# A nanobody meets a Methylobacterium ferredoxin domain protein

The target is a (2Fe-2S) ferredoxin domain-containing protein from Methylobacterium, possibly just one domain of it: MDDKDKGAARPARIRMARAGFTELVLVCSKCVKRQGLKKGSVRRRLKGELKRRVTARKLRVVEVGCLGPCPKRALAVVTADSLAKQRIHLLDPQATPAQSVDALFPDFGPKGRLTLPDAADASRG

The starting binder is a 115-residue nanobody: EVQLVESGGGLVQTGDSLRLSCAASGSVSINNRVAWFRQAPGKQRELVARVNADGTTDYADFAKVRFTISRDTAKQTVYLQMSSLRPEDTAVYYCAVRELRRTYWGQGTQVTVSS

Modelled complex:
């Protein structure tokens, strides 16, 4: 009795493969240029700091084209998490790599979260 | 696998000093934000002090004058120096490391301050 057709291909379906990394950081190259910074410099500084912190998790930092906003005094950067929430980080170009990475990743978890007052951002949800 | 080990707790008297240590090993690095938390009986766990990746520090109001957090990257250890201890400082003290979005917790060390 013939099964599901010998030699005939089944209809295509969405295929998935295991990703080689679990963290993604995208840096707007136009912002880097606008700040007078060398191409790739912000990417290299962020990746260097991330490597200092992460021992077992794989990550990628990539320079890309415009992310939408192109502020004059900030670097537009997204993580996978911020992008899923439709948010773009606007990093201080003068910040150290450590300060920048701290800004990209939230502080401690729910019961241990440190929330510092932000004069410009009164969180209301 | 245990990544953080607290030590240095104990029974002390009011006015004493005590230094807590948090040693990181394995895949956990103290190059990240590291914090001390405490939990007194019947109370919620609360922040005591934090050292950020850039070396700057933050303190809860009750700790700002009497406690000092520090980091020794060569020893992969974070310290909490506690001075002028009071009975209300009695609690289990926990070390925590924030690696991006993941938090690692130690098992805690008991500090008991008698009058």
């Amino acid at each position: 009795m013939d099964d599901k057709d010998k030699g005939a291909a089944r209809p295509a379906r969405i295929r998935m493969a295991r990703a080689g990394f679990t963290e993604l950081v995208l840096v707007c190259s136009k912002c880097v240029k606008r700040q007078g910074l060398k191409k790739g410099s912000v990417r290299r500084r962020l990746k260097g700091e991330l490597k200092r912190r992460v021992t077992a998790r794989k990550l990628r930092v990539v320079e890309v084209g415009c992310l939408g906003p192109c502020p004059k005094r900030a670097l537009a950067v997204v993580t996978a998490d911020s992008l899923a929430k439709q948010r773009i980080h606007l990093l201080d170009p003068q910040a150290t790599p450590a300060q920048s990475v701290d800004a990209l990743f939230p502080d401690f978890g729910p019961k241990g979260r440190l929330t510092l007052p932000d004069a410009a951002d009164a969180s209301r949800g | 696998e245990v990544q953080l080990v607290e030590s240095g707790g104990g029974l002390v008297q009011t006015g004493d000093s005590l230094r807590l240590s948090c040693a990181a090993s394995g895949s956990v690095s103290i190059n990240n934000r590291v914090a001390w938390f405490r939990q007194a009986p019947g109370k919620q766990r609360e922040l005591v002090a934090r050292v950020n990746a850039d070396g700057t520090t933050d303190y809860a109001d009750f700790a700002k004058v009497r406690f000092t957090i520090s980091r020794d990257t060569a020893k992969q250890t974070v310290y909490l120096q506690m001075s002028s201890l009071r009975p209300e400082d009695t609690a289990v003290y926990y070390c925590a490391v924030r690696e991006l979005r993941r938090t690692y917790w130690g098992q805690g060390t008991q500090v008991t301050v008698s009058s």

The site combines a helix carrying target Arg52 and Arg53, the loop after it, and a second loop containing Phe105, Asp107 and Phe108. Residues are numbered sequentially along each chain, not by an antibody scheme.

Every structure here is computed, and every gain, loss or draw is an estimate rather than a measurement. Each variant adds one mutation to the incumbent, the best design so far, and is compared with it.

## The CDR1 and CDR3 contacts

Q: What does E99G do in CDR3?

A: It is predicted to weaken binding sharply. Binder Glu99 rests against target Val54, and with glycine the complex cannot be modelled reliably. Glycine removes the side chain and loosens the backbone, either of which might unsettle the loop.

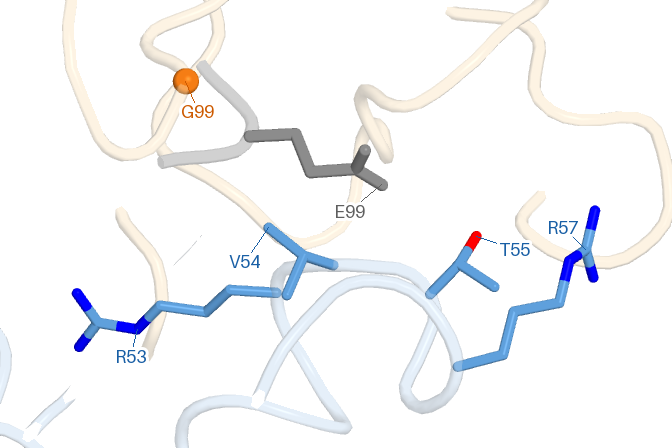
E99G near target Val54 and Arg57, with the old side chain gray, the new one orange and target residues blue. Only one of the repeated predictions is pictured each time, with dashes for its possible hydrogen bonds; the text follows the consensus of the predictions, so the two can differ.

Q: How does R33P fare in CDR1?

A: It outperforms in silico and becomes the incumbent. Binder Arg33 forms salt bridges with target Asp102 and Asp107, hydrogen-bonds to the Asp102 backbone and touches Phe108. Proline keeps only the packing against Asp107 and Phe108. In CDR3, Arg102 gains contact with target Arg57, while Thr103 leaves Phe108. Perhaps a compact residue that stiffens CDR1 is worth more than the salt bridges.

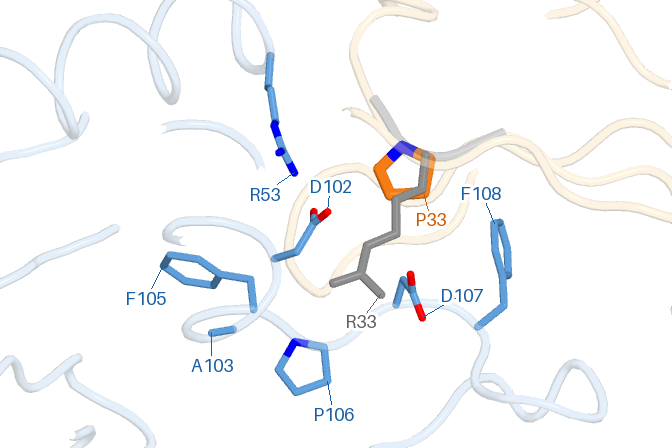
R33P beside target Asp102, Asp107 and Phe108.

Q: What about N32Y, next door?

A: The modelled interaction gets much weaker. Binder Asn32 lies against target Arg53 and hydrogen-bonds to its backbone. Tyrosine yields no trustworthy placement, probably because a large ring cannot reproduce the short amide's close approach.

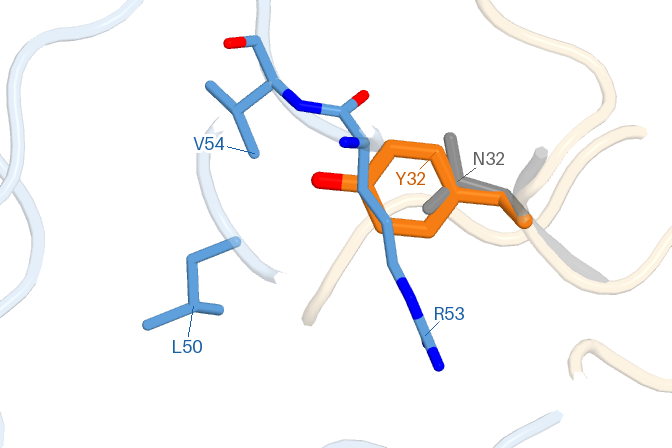
N32Y, overlaid on the incumbent's pose, with target Leu50, Arg53 and Val54.

Q: What follows from R98Y in CDR3?

A: This variant underperforms badly in silico. Binder Arg98 lies along target Asp107 and Phe108, and the tyrosine version finds no convincing way to dock. A flexible, positive side chain plausibly suits this acidic and aromatic patch better than a rigid, neutral ring.

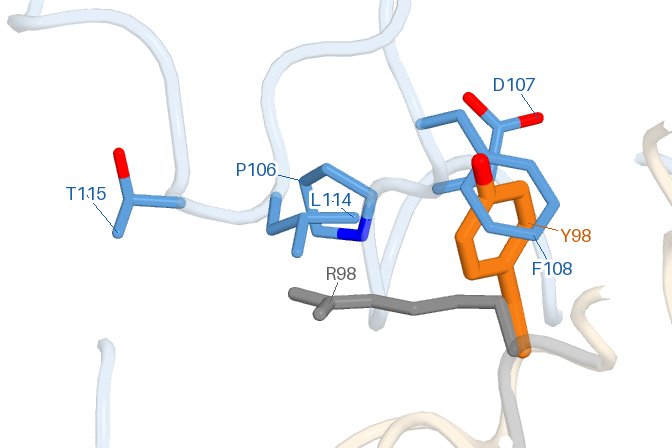
R98Y, overlaid on the incumbent's pose, with target Pro106, Asp107 and Phe108.

Q: How does L100T compare?

A: It is predicted to be very harmful. Binder Leu100 nestles among target Leu50, Val54 and Phe105, with Glu23 alongside. With threonine, the binding geometry becomes uncertain. A shorter, more polar residue probably fills this largely hydrophobic pocket poorly.

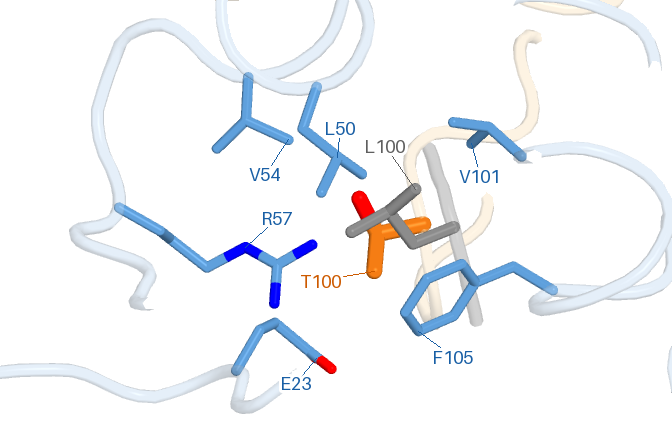
L100T, overlaid on the incumbent's pose, among target Glu23, Leu50, Val54 and Phe105.

## Around target Asp107 and Phe108

Q: What happens with V97L in CDR3?

A: The mutation is predicted to boost binding and is carried forward. Valine and leucine both merely graze target Phe108, so the contact changes lie elsewhere. Binder framework residues Phe37 and Arg45 now meet target Leu116, and binder Arg98 reaches Thr115. Meanwhile, target Glu23 loses its contact with binder Leu100 and its salt bridge with Arg101. Leucine may act indirectly, adjusting how the nanobody sits.

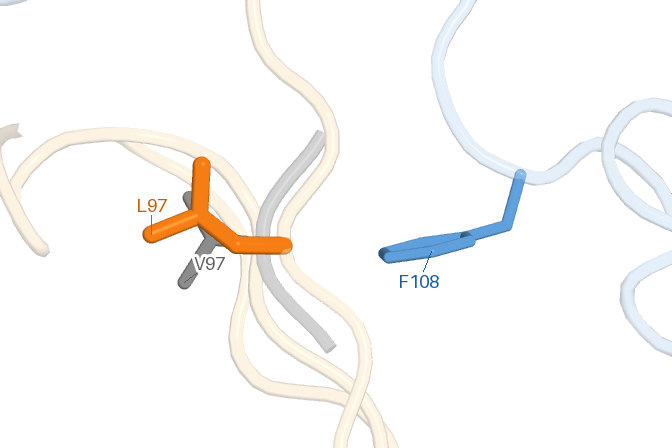
V97L near target Phe108.

Q: What does N52K do in CDR2?

A: The modelled interaction gets stronger, so Lys52 joins the incumbent. Neither side chain makes much contact with target Asp107, and binder Asn31 loses a hydrogen bond to the target Arg52 backbone. A positive charge near the aspartate could help at a distance, but the contacts do not explain the gain.

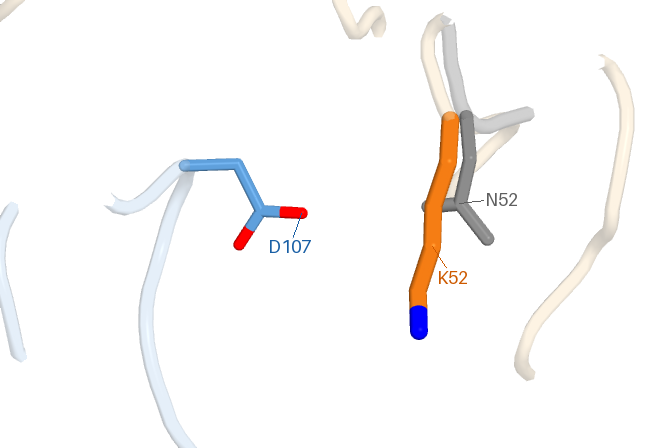
N52K near target Asp107.

Q: And V34F in CDR1?

A: It is predicted to diminish binding. Binder residue 34 only brushes target Phe108, whether valine or phenylalanine. The contacts offer no explanation, though the larger ring might disturb the nanobody's own packing.

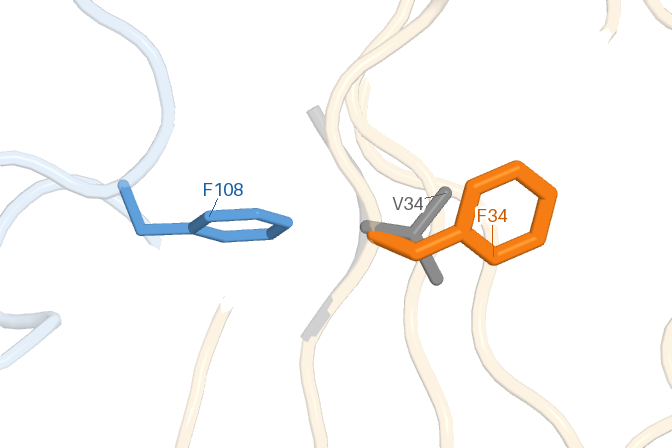
V34F near target Phe108.

Q: How does A96W fare at the base of CDR3?

A: The variant falls far behind the incumbent in silico. Binder Ala96, Ala35 and Phe37 together cradle target Phe108. Tryptophan contacts target Asp107 and Leu114 instead, and the whole cradle loses Phe108. Binder Phe37 also trades target Gly112 for Leu114. Alanine's small size seems to leave room that the target's ring needs.

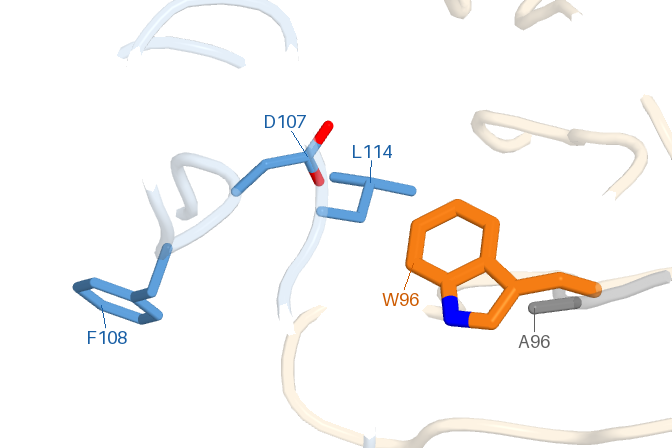
A96W with target Asp107, Phe108 and Leu114.

Q: What comes of P33Y in CDR1?

A: Binding is predicted to weaken greatly. Binder Pro33 sits against target Asp107, whereas tyrosine leaves the complex without a dependable model. Size alone is an unlikely cause, since the long arginine docks here. The broad, rigid ring may fit poorly, and any stiffening from proline is lost.

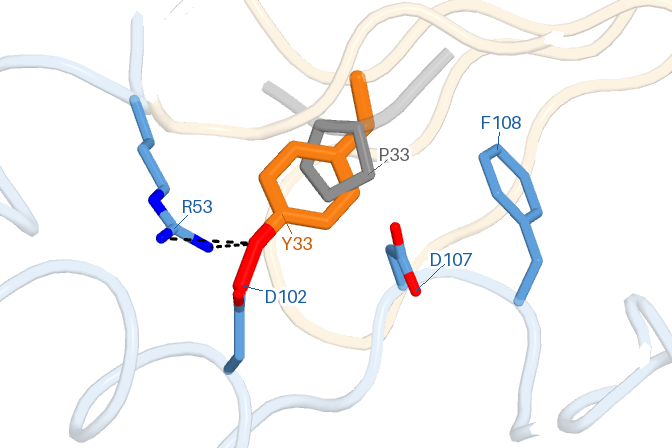
P33Y beside target Asp102, Asp107 and Phe108.

Q: What is the effect of R50D in CDR2?

A: It is predicted to do substantial harm. Binder Arg50 forms a salt bridge with target Asp107, touches Phe108 and hydrogen-bonds to the Gly109 backbone. Aspartate retains just a glancing contact with Phe108, and binder Arg102 loses target Arg57. The likely problem is a shorter side chain that brings a negative charge toward another.

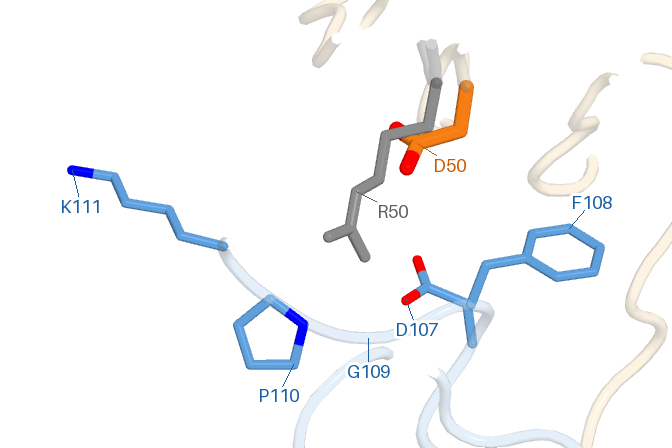
R50D with target Asp107, Phe108 and Gly109.

## Along the target's helix and the following loop

Q: What does N31H do in CDR1?

A: It is predicted to be harmless but no improvement, so the incumbent stays. Binder Asn31 touches and hydrogen-bonds to target Arg52. Histidine does the same and adds similar contacts with Glu49. However, binder Asp54 now sits close to the like-charged target Asp102, and binder Arg50 loses Phe108, which may offset the gain.

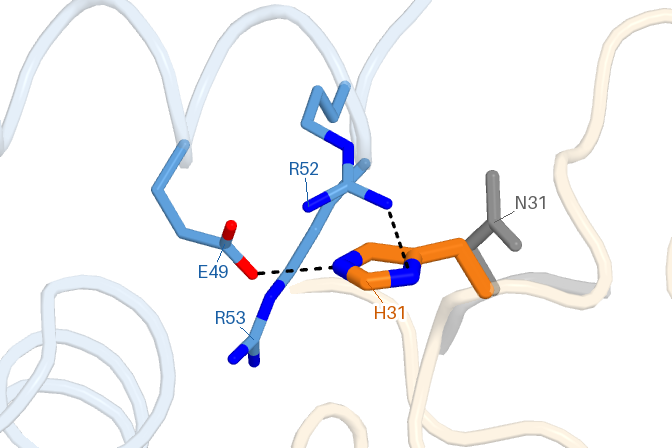
N31H with target Glu49, Arg52 and Arg53.

Q: How does N32D compare?

A: It underperforms by a wide margin in silico. Aspartate loses binder Asn32's hydrogen bond to the target Arg53 backbone and hardly meets that residue. Binder Ser29 and Asn31 pick up contacts along the helix, but backbone hydrogen bonds to target Thr55 and Arg57 disappear, as does the contact between binder Leu100 and target Leu50. Aspartate matches asparagine's size but lacks its amide NH₂. Together with the tyrosine result, this suggests the position needs a small hydrogen-bond donor.

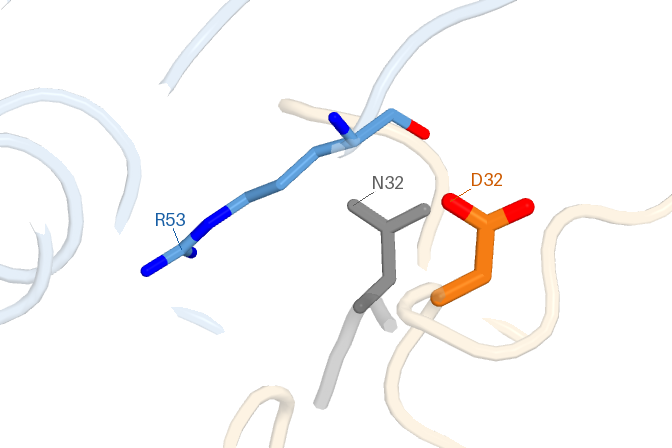
N32D beside target Arg53.

Q: What about L100W in CDR3?

A: The modelled interaction becomes far weaker. Leucine's contacts with target Glu23, Leu50, Val54 and Phe105 give way to a complex with no credible arrangement. Tryptophan is presumably too large, and since threonine also fares badly, the pocket appears to select for both size and hydrophobicity.

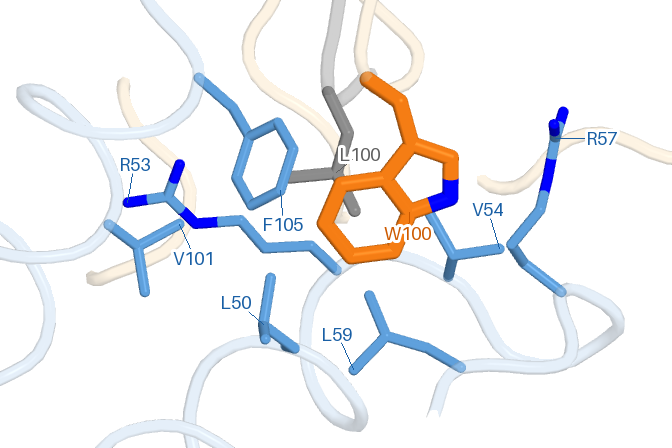
L100W among target Leu50, Val54 and Phe105.

Q: What happens with S29D in CDR1?

A: This mutation is predicted to weaken binding. Binder Ser29 hydrogen-bonds to the target Arg52 backbone, while aspartate scarcely reaches that residue. Binder Asn31 also loses Arg52, and binder Arg50 loses target Phe108. A hydroxyl can donate a hydrogen bond to a backbone carbonyl and a carboxylate cannot, which may matter more than the nearby positive charge.

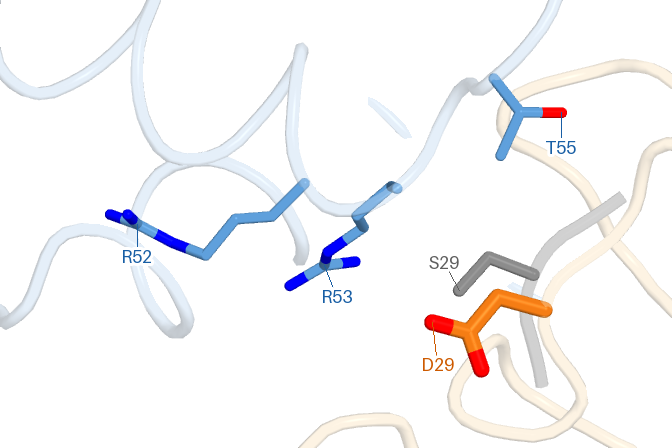
S29D near target Arg52, Arg53 and Thr55.

Q: How does N31Y fare in CDR1?

A: It is predicted to strengthen binding and enters the incumbent. Tyrosine keeps asparagine's hydrogen bonding and packing with target Arg52, adds both with Glu49, and also lies against Arg53. Histidine reaches Glu49 without a net benefit, so the advantage may come from covering more of the helix while sparing contacts elsewhere.

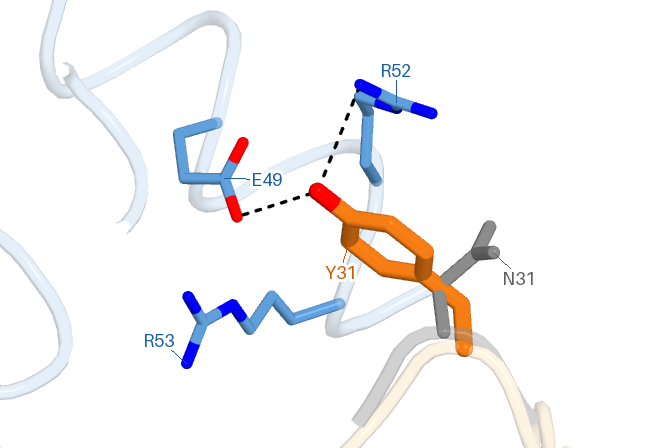
N31Y with target Glu49, Arg52 and Arg53.

Q: What does R102S do in CDR3?

A: The modelled interaction is essentially unchanged, and the incumbent keeps arginine. Binder Arg102 presses against target Arg57 despite their like charges. Serine largely withdraws from it, and binder Glu99 loses its backbone hydrogen bond to Arg57. Relieved repulsion and lost contact may roughly cancel.

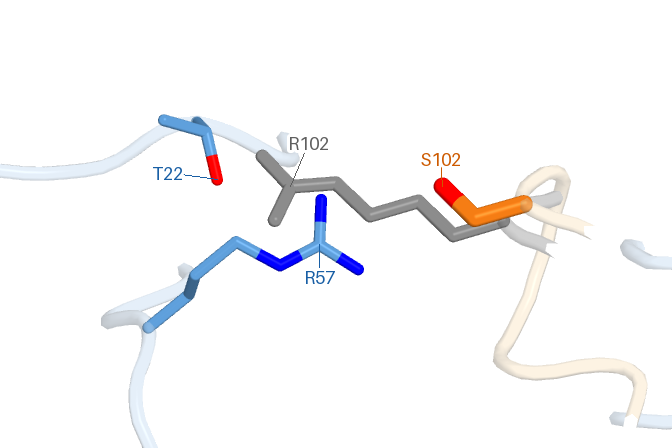
R102S near target Thr22 and Arg57.

## The whole interface

The best design carries N31Y, R33P, N52K and V97L, and it far outperforms the start in silico, with a confidently modelled interface: EVQLVESGGGLVQTGDSLRLSCAASGSVSIYNPVAWFRQAPGKQRELVARVKADGTTDYADFAKVRFTISRDTAKQTVYLQMSSLRPEDTAVYYCALRELRRTYWGQGTQVTVSS

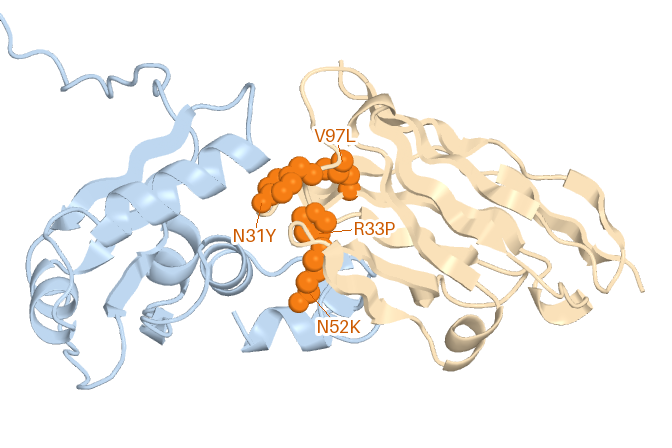
The final complex, with the target pale blue, the binder pale orange and the side chains that differ from the start as orange spheres.

## What this target wants from a binder

The predictions favor a binder that leaves room for target Phe108, using small Ala96 alongside Ala35 and Phe37, and that flanks target Asp107 with Arg50 and Arg98. They favor a medium-sized hydrophobic residue, Leu100, in the pocket formed by target Leu50, Val54 and Phe105. Beside it, binder Glu99 touches target Val54 and, in the final model, forms a salt bridge with Arg57.

Along the target helix, the preferred binder residues are small hydrogen-bond donors, Ser29 and Asn32, with Tyr31 spanning target Glu49, Arg52 and Arg53. Compact Pro33 is favored next to them. Lys52 and Leu97 are predicted to help despite little direct contact, while position 102 accepts arginine or serine.

The predictions argue against large aromatics at binder positions 32, 33, 34, 96, 98 and 100, against glycine at 99 and threonine at 100, and against aspartate at 29, 32 and 50. Even beside the target's arginines, preserving hydrogen bonds to its backbone appears to count for more than adding an opposite charge.